Client: A valine in a loop, beside a helix rich in arginines, marks this site on ribosome-binding factor A from the PVC group of bacteria.

The target is: MSVDRLVRVNELLKREIGLSLYRVITEGDFDLSAVTITKVTVSKDLAAARVLVSIRDHEEERGQMLESLMAHRGAIQKLVSSVVVLKRTPRLHFELDTSIEEGDRVLRLLTDLDPADGGAAPADSGPGAAERPAREGG

The starting minibinder is: SIETLKEILERFKAADKDEFKEIFQEFLDATKEAYDNGDDEDEIIDFQLEFSDFRYELLKKLN

Backbone model:
Amino acid sequence: MSVDRLVRVNELLKREIGLSLYRVITEGDFDLSAVTITKVTVSKDLAAARVLVSIRDHEEERGQMLESLMAHRGAIQKLVSSVVVLKRTPRLHFELDTSIEEGDRVLRLLTDLDPADGGAAPADSGPGAAERPAREGG
Amino acid sequence: SIETLKEILERFKAADKDEFKEIFQEFLDATKEAYDNGDDEDEIIDFQLEFSDFRYELLKKLN
């Protein structure tokens, strides 16, 4: 499979996974607005896809939130499979993306004596952001 | 066929919200047929991306 095709598949999956979260995760106490899909990387044979998830704030709850997200993996997989058509539907693997927090922590360590603006919220208006998507399914 | 996917996408862009579910299902079915017919995979994926982008923009406008 060509590299350009893989990039397009990654982008398609990132968008549709983000949209599916709002349909699948309905718990009132789960702060879905803090969740962002930052990157999707599909394998060349379309067997698997790595899904990097950033969780803004909720530092003490982050592990539990990831576990809750992963408990819905089957439902997310099923919904994505129903709205994306590929020769093979990849199995989704969710991982926590800590790269933004690591950057902020390093900046704070480097600027202890002169605290800079404390780093950005990882708010990203890219296509993978889990903004209020449709409540209806595809 | 690629022409069919293009036609369905144009119908979706002009559709009322009551028609979205039906037209999207037509798109999914036509996409499966395009794969079965051996149409160009890159074009098929690009149409899915374009459809997904339009659906995303519509959802933002409705809220």

Consultant: That is the target's Val85, which meets the binder's second helix, while the third follows the target's helix from Arg5 onward. Every structure and outcome here is computed, not measured. Each round mutates the binder's parent sequence, the best so far.

Client: Would Lys32 to Arg with Ile45 to Gln hurt the binder's grip?

Consultant: Yes, predicted binding weakens greatly. Lys32 lay against the target's Val85, and Ile45 against Arg5, Arg8 and Val9. A polar amide may suit that partly greasy pocket poorly, but the variant has no reliable placement to inspect.

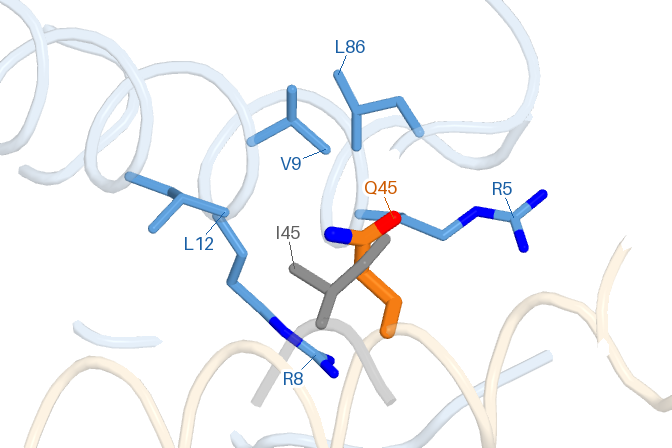
Ile45 to Gln near target Arg5, Arg8 and Val9, with the old side chain gray, the new orange and target residues blue. Dashes in these pictures mark polar contacts in a single prediction; a bond that most other predictions lack is treated as absent in the text.

Client: Are Leu49 to Phe and Asn63 to Gln likely to make it stickier?

Consultant: No, likely less sticky. Phenylalanine keeps leucine's contacts with target Arg8, Glu11 and Leu12, and position 63, at the tail, makes no lasting contact either way. The ring may fit awkwardly, though the contacts don't show why.

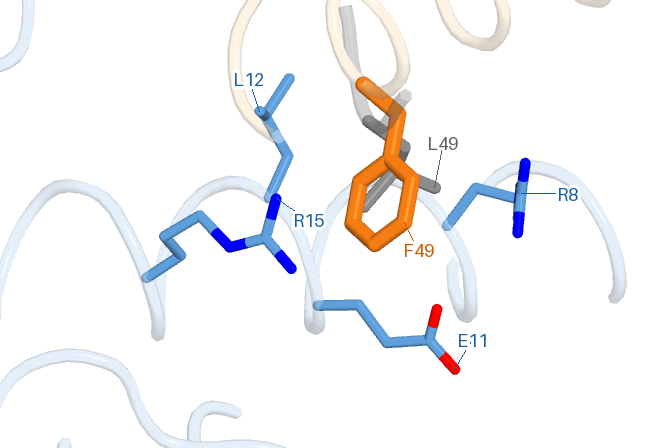
Leu49 to Phe beside target Arg8, Glu11, Leu12 and Arg15.

Client: Is Phe24 to Tyr with Tyr56 to Val deleterious?

Consultant: Yes, it is predicted to be. Tyr24 still touches target Val83 and adds a hydrogen bond to its backbone. Val56 still reaches Leu19, but probably covers it less than a ring does, which could outweigh that bond.

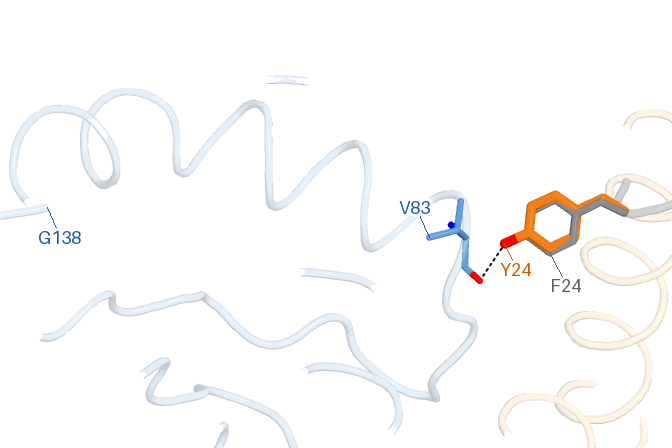
Phe24 to Tyr with target Val83 and Gly138.

Client: True or false: Tyr35 to Trp, Asp46 to Ser, Asp53 to Glu and Leu59 to Met together change binding very little.

Consultant: False; predicted binding improves greatly, and this becomes the parent sequence. Trp35 keeps tyrosine's hydrogen bond to the target's Val85 backbone and its contacts from Val85 to Lys87. Met59 settles against Leu19 and Tyr22, where leucine only grazed Leu19.

Ser46 trades a salt bridge with Arg8 for a hydrogen bond, Glu53 loses the bridge to Arg15, and Ser52 now touches Glu16 without hydrogen bonding. Broader nonpolar contact may explain the gain, but no mutation can be credited alone.

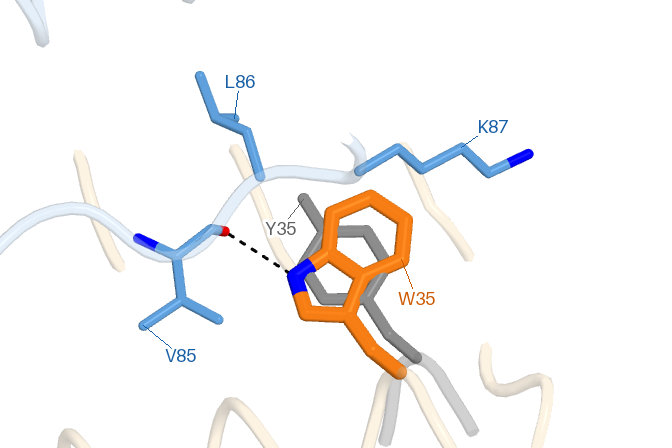
Tyr35 to Trp beside target Val85, Leu86 and Lys87.

Client: Would Leu28 to Ile with Met59 to His hurt the grip?

Consultant: No, it should improve it, and both carry forward. Ile28 stays on target Val83, and His59 on Leu19 and Tyr22. An imidazole can suit an aromatic neighbor, but the unchanged partners leave the gain unexplained.

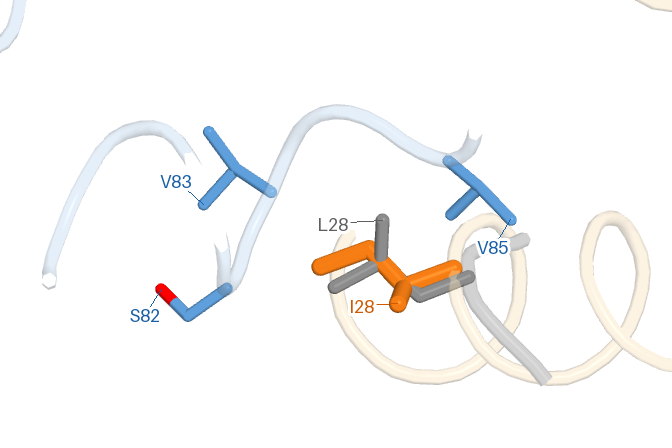
Leu28 to Ile near target Ser82, Val83 and Val85.

Client: Are Ile28 to Val and Lys32 to Leu likely to make it stickier?

Consultant: No, likely far less sticky. The shorter Val28 leaves target Val83 for Val85, which Leu32 touches as lysine did. Uncovering Val83, or replacing lysine's flexible stem, may be costly.

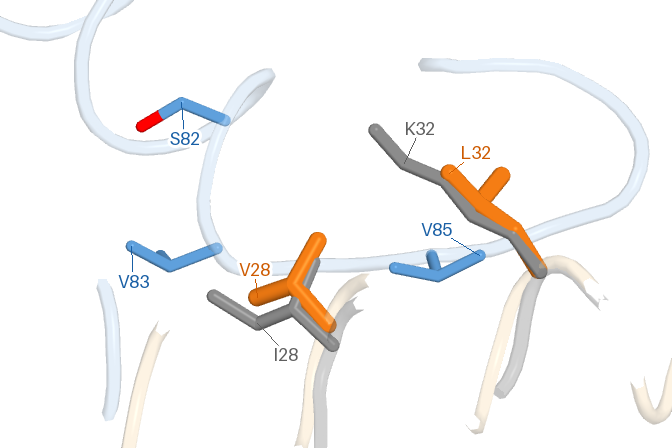
Ile28 to Val and Lys32 to Leu near target Val83 and Val85.

Client: Is Glu41 to Tyr with Ile45 to Leu deleterious?

Consultant: Yes, strongly so in the prediction. Tyr41 rests on target Met1 and Arg5, giving up salt bridges to Arg5 and Lys87. Leu45 keeps Arg8 and Val9 but loses Arg5 and Leu86. A new backbone hydrogen bond from the binder's Asp42 to Arg8 apparently cannot compensate.

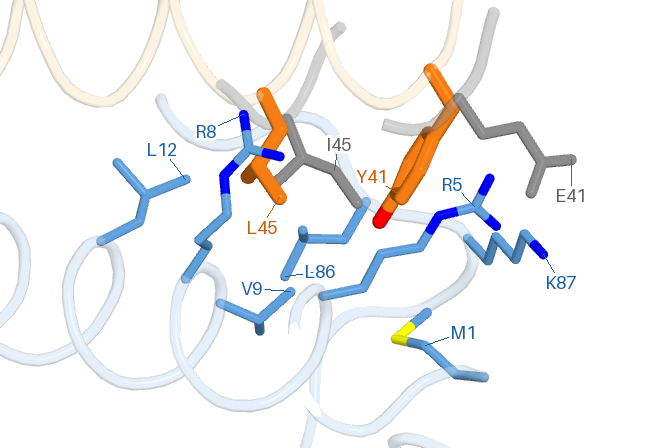
Glu41 to Tyr and Ile45 to Leu among target Arg5, Arg8, Val9, Leu86 and Lys87.

Client: True or false: Phe24 to His with Ser52 to Ala changes binding very little.

Consultant: False; modelled binding improves, and both join the parent sequence. His24 still meets target Val83, and Ala52 still meets Arg15 and Glu16. Alanine favors helices, and serine's hydrogen bond had already gone, so the gain might lie there; the contacts cannot say.

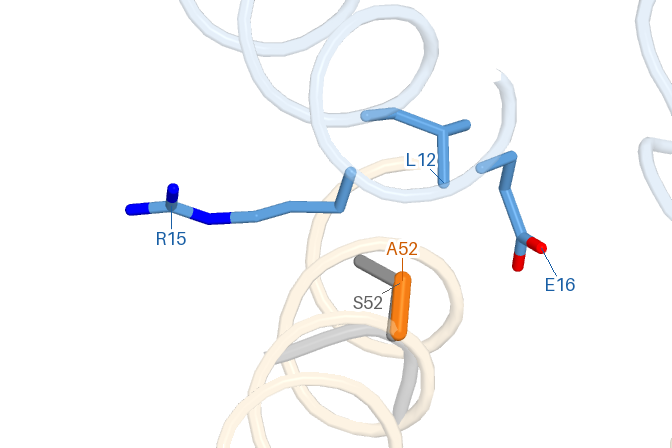
Ser52 to Ala near target Leu12, Arg15 and Glu16.

Client: Would Ser46 to Asp with Gln48 to Leu hurt the grip?

Consultant: Yes, it is expected to weaken binding. Asp46 restores the salt bridge to target Arg8. Leu48 keeps Leu12 but loses Val85, since it has no amide to hydrogen bond with that backbone, a plausible cause. The binder's Ile28 also picks up Val85, while Ile45 slips off Arg8.

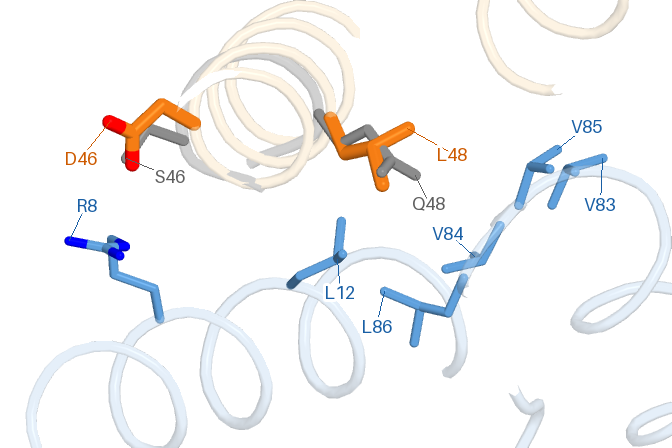
Ser46 to Asp and Gln48 to Leu with target Arg8, Leu12 and Val85.

Client: Are Leu49 to Val and Arg55 to Met likely to make it stickier?

Consultant: No, likely much less sticky. The smaller Val49 keeps target Arg8 and Leu12 but no longer reaches Glu11. Met55 preserves contact with Leu19 but, being neutral, drops the salt bridge to Glu16. Either loss could matter.

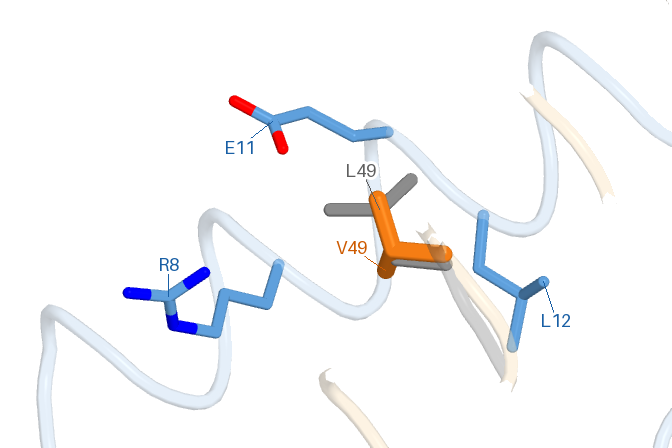
Leu49 to Val beside target Arg8, Glu11 and Leu12.

Client: Is Ile28 to Glu with Leu49 to His deleterious?

Consultant: Yes, the computed loss is large. Glu28 brings a charge against the target's oily Val83, and the binder's His24 loses that valine. His49 keeps Glu11 and Leu12 but leaves Arg8, although Ile45 gains Leu86. Both mutated positions seem to prefer hydrocarbon side chains.

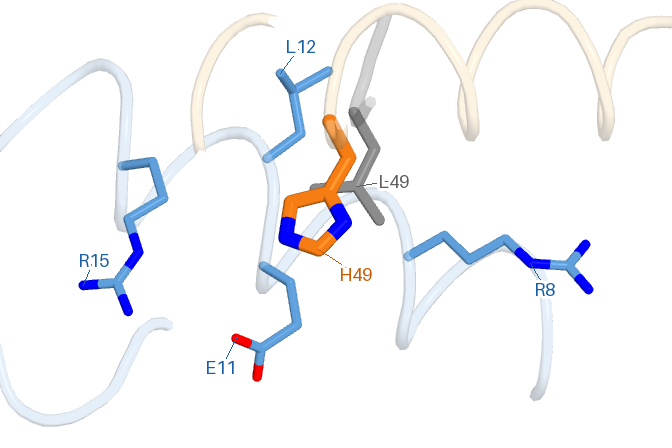
Leu49 to His near target Arg8, Glu11, Leu12 and Arg15.

Client: True or false: Ser46 to Thr with Glu53 to Pro changes binding very little.

Consultant: False; predicted binding deteriorates sharply. Thr46 only brushes target Arg8, without serine's hydrogen bond, and Pro53 loses Arg15. Proline probably distorts the third helix. The binder shifts: His24 and Ile28 leave Val83 and Ala52 leaves Glu16, while Arg55 reaches Val83 and His59 reaches Arg23.

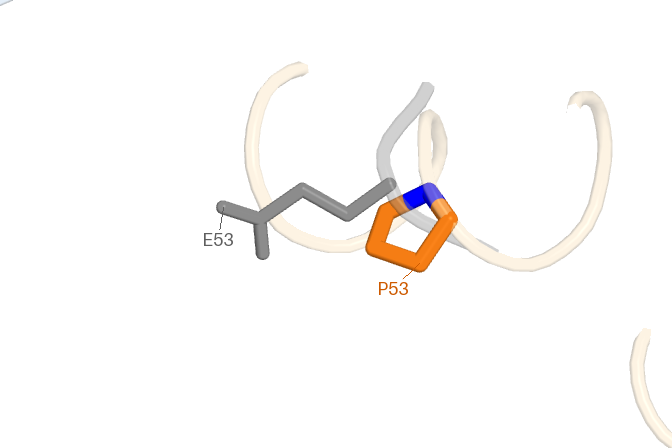
Glu53 to Pro, with the old binder laid onto the new pose and no target residue near enough to draw.

Client: Would Ile28 to Ala, Lys32 to Glu, Ser46 to Thr and His59 to Arg hurt the grip?

Consultant: Yes, predicted binding weakens severely. The old residues met target Val83, Val85, Arg8, and Leu19 with Tyr22, respectively. Shrinking one side chain and altering charges might disturb several patches at once, but no dependable arrangement emerges to check.

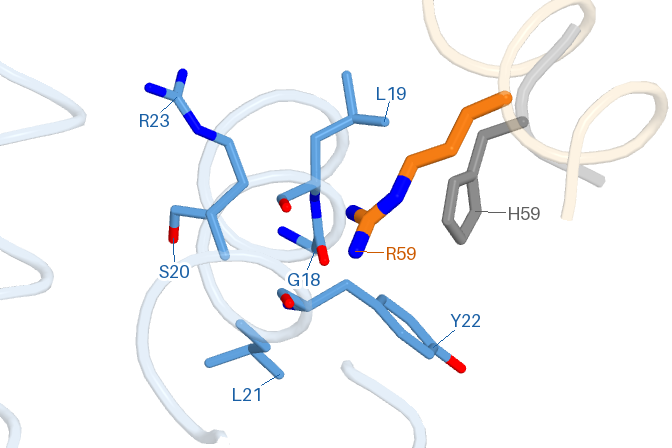
His59 to Arg near target Leu19, Tyr22 and Arg23, with the variant laid onto the earlier design's pose.

Client: Are Asp42 to Tyr and Arg55 to Asp likely to make it stickier?

Consultant: No, likely less sticky. Tyr42 touches target Asp4 and hydrogen bonds to Arg8, but forfeits salt bridges to Arg5 and Arg8. Asp55 keeps Leu19 and pairs with Arg23, yet puts a negative charge beside its former partner Glu16. Poorer charge matching probably dominates.

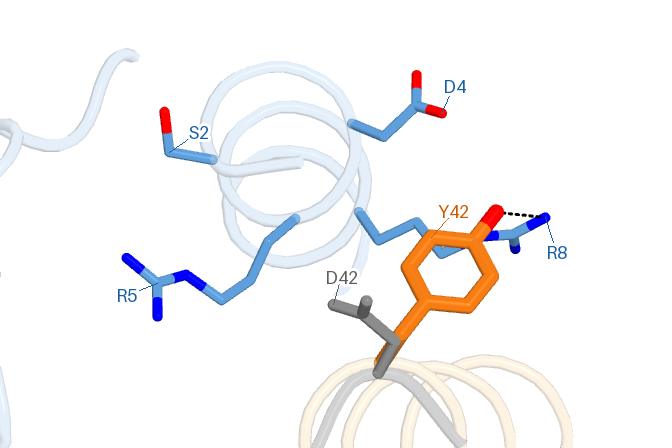
Asp42 to Tyr near target Asp4, Arg5 and Arg8.

Client: Is Trp35 to Lys with Ile45 to Val deleterious?

Consultant: No, it is predicted to be about neutral, so the parent sequence stays. Lys35 keeps only target Val85, losing the backbone hydrogen bond, Leu86 and Lys87. Val45 retains Arg8 and Val9 but not Arg5. The contacts don't explain this tolerance, which suggests tryptophan is not essential.

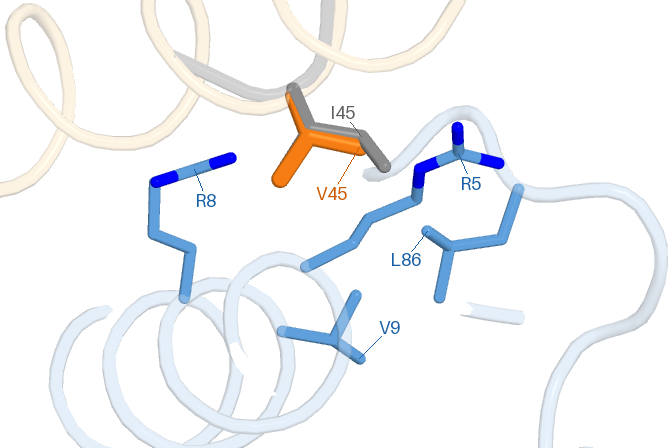
Ile45 to Val near target Arg5, Arg8 and Val9, with the old binder laid onto the new pose.

Client: True or false: Lys32 to Ile with Gln48 to Asn changes binding very little.

Consultant: False; expected binding deteriorates greatly. Ile32 still touches target Val85. Asn48 keeps Leu12 but loses Val85 and its backbone hydrogen bond, and the binder shifts position. Asparagine has the same amide as glutamine on a stem one carbon shorter, so reach may be decisive.

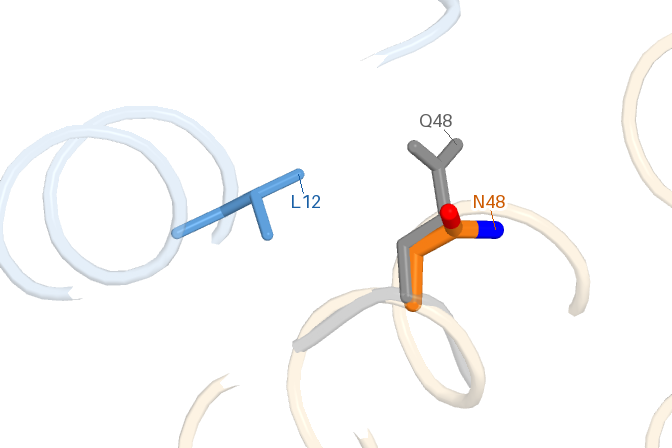
Gln48 to Asn beside target Leu12, with the old binder laid onto the new pose.

Client: Which design comes out best overall?

Consultant: The one from round eight, predicted to bind far better than the start, with a confidently modelled interface. It carries His24, Ile28, Trp35, Ser46, Ala52, Glu53 and His59.

Its sequence is: SIETLKEILERFKAADKDEFKEIHQEFIDATKEAWDNGDDEDEIISFQLEFAEFRYELHKKLN

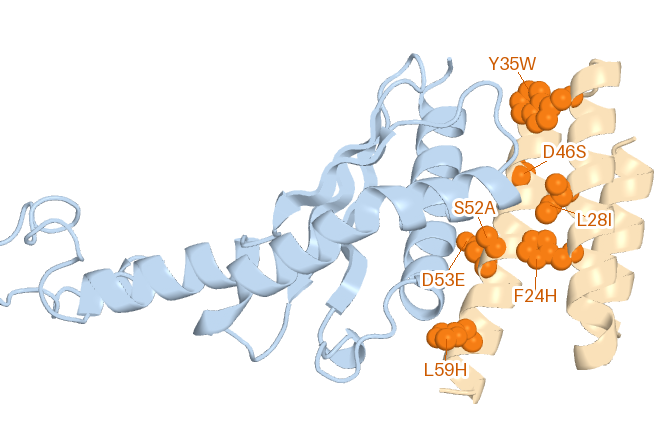
The whole final complex, target pale blue and binder pale orange, with side chains that differ from the start as orange spheres.

Client: What does this target want from a binder?

Consultant: Mutations always came in groups, so each preference is an inference. The predictions favor acidic residues at binder positions 41 and 42, facing the target's Arg5, Arg8 and Lys87, and arginine at 55, opposite Glu16. They favor glutamine at 48, long enough to hydrogen bond with the Val85 backbone, and lysine at 32 against that valine.

For packing, they favor isoleucine at 28 on Val83, isoleucine or perhaps valine at 45 on Val9, leucine at 49 on Leu12, and rings at 56 and 59 over Leu19, the latter also reaching Tyr22. Histidine at 24 and alanine at 52 fit, position 35 seems forgiving, and salt bridges from 46 and 53 appear dispensable.

They disfavor polar residues at 45 and 49, a smaller or charged residue at 28, a shorter or nonpolar one at 48, an acid beside Glu16, and proline within the third helix.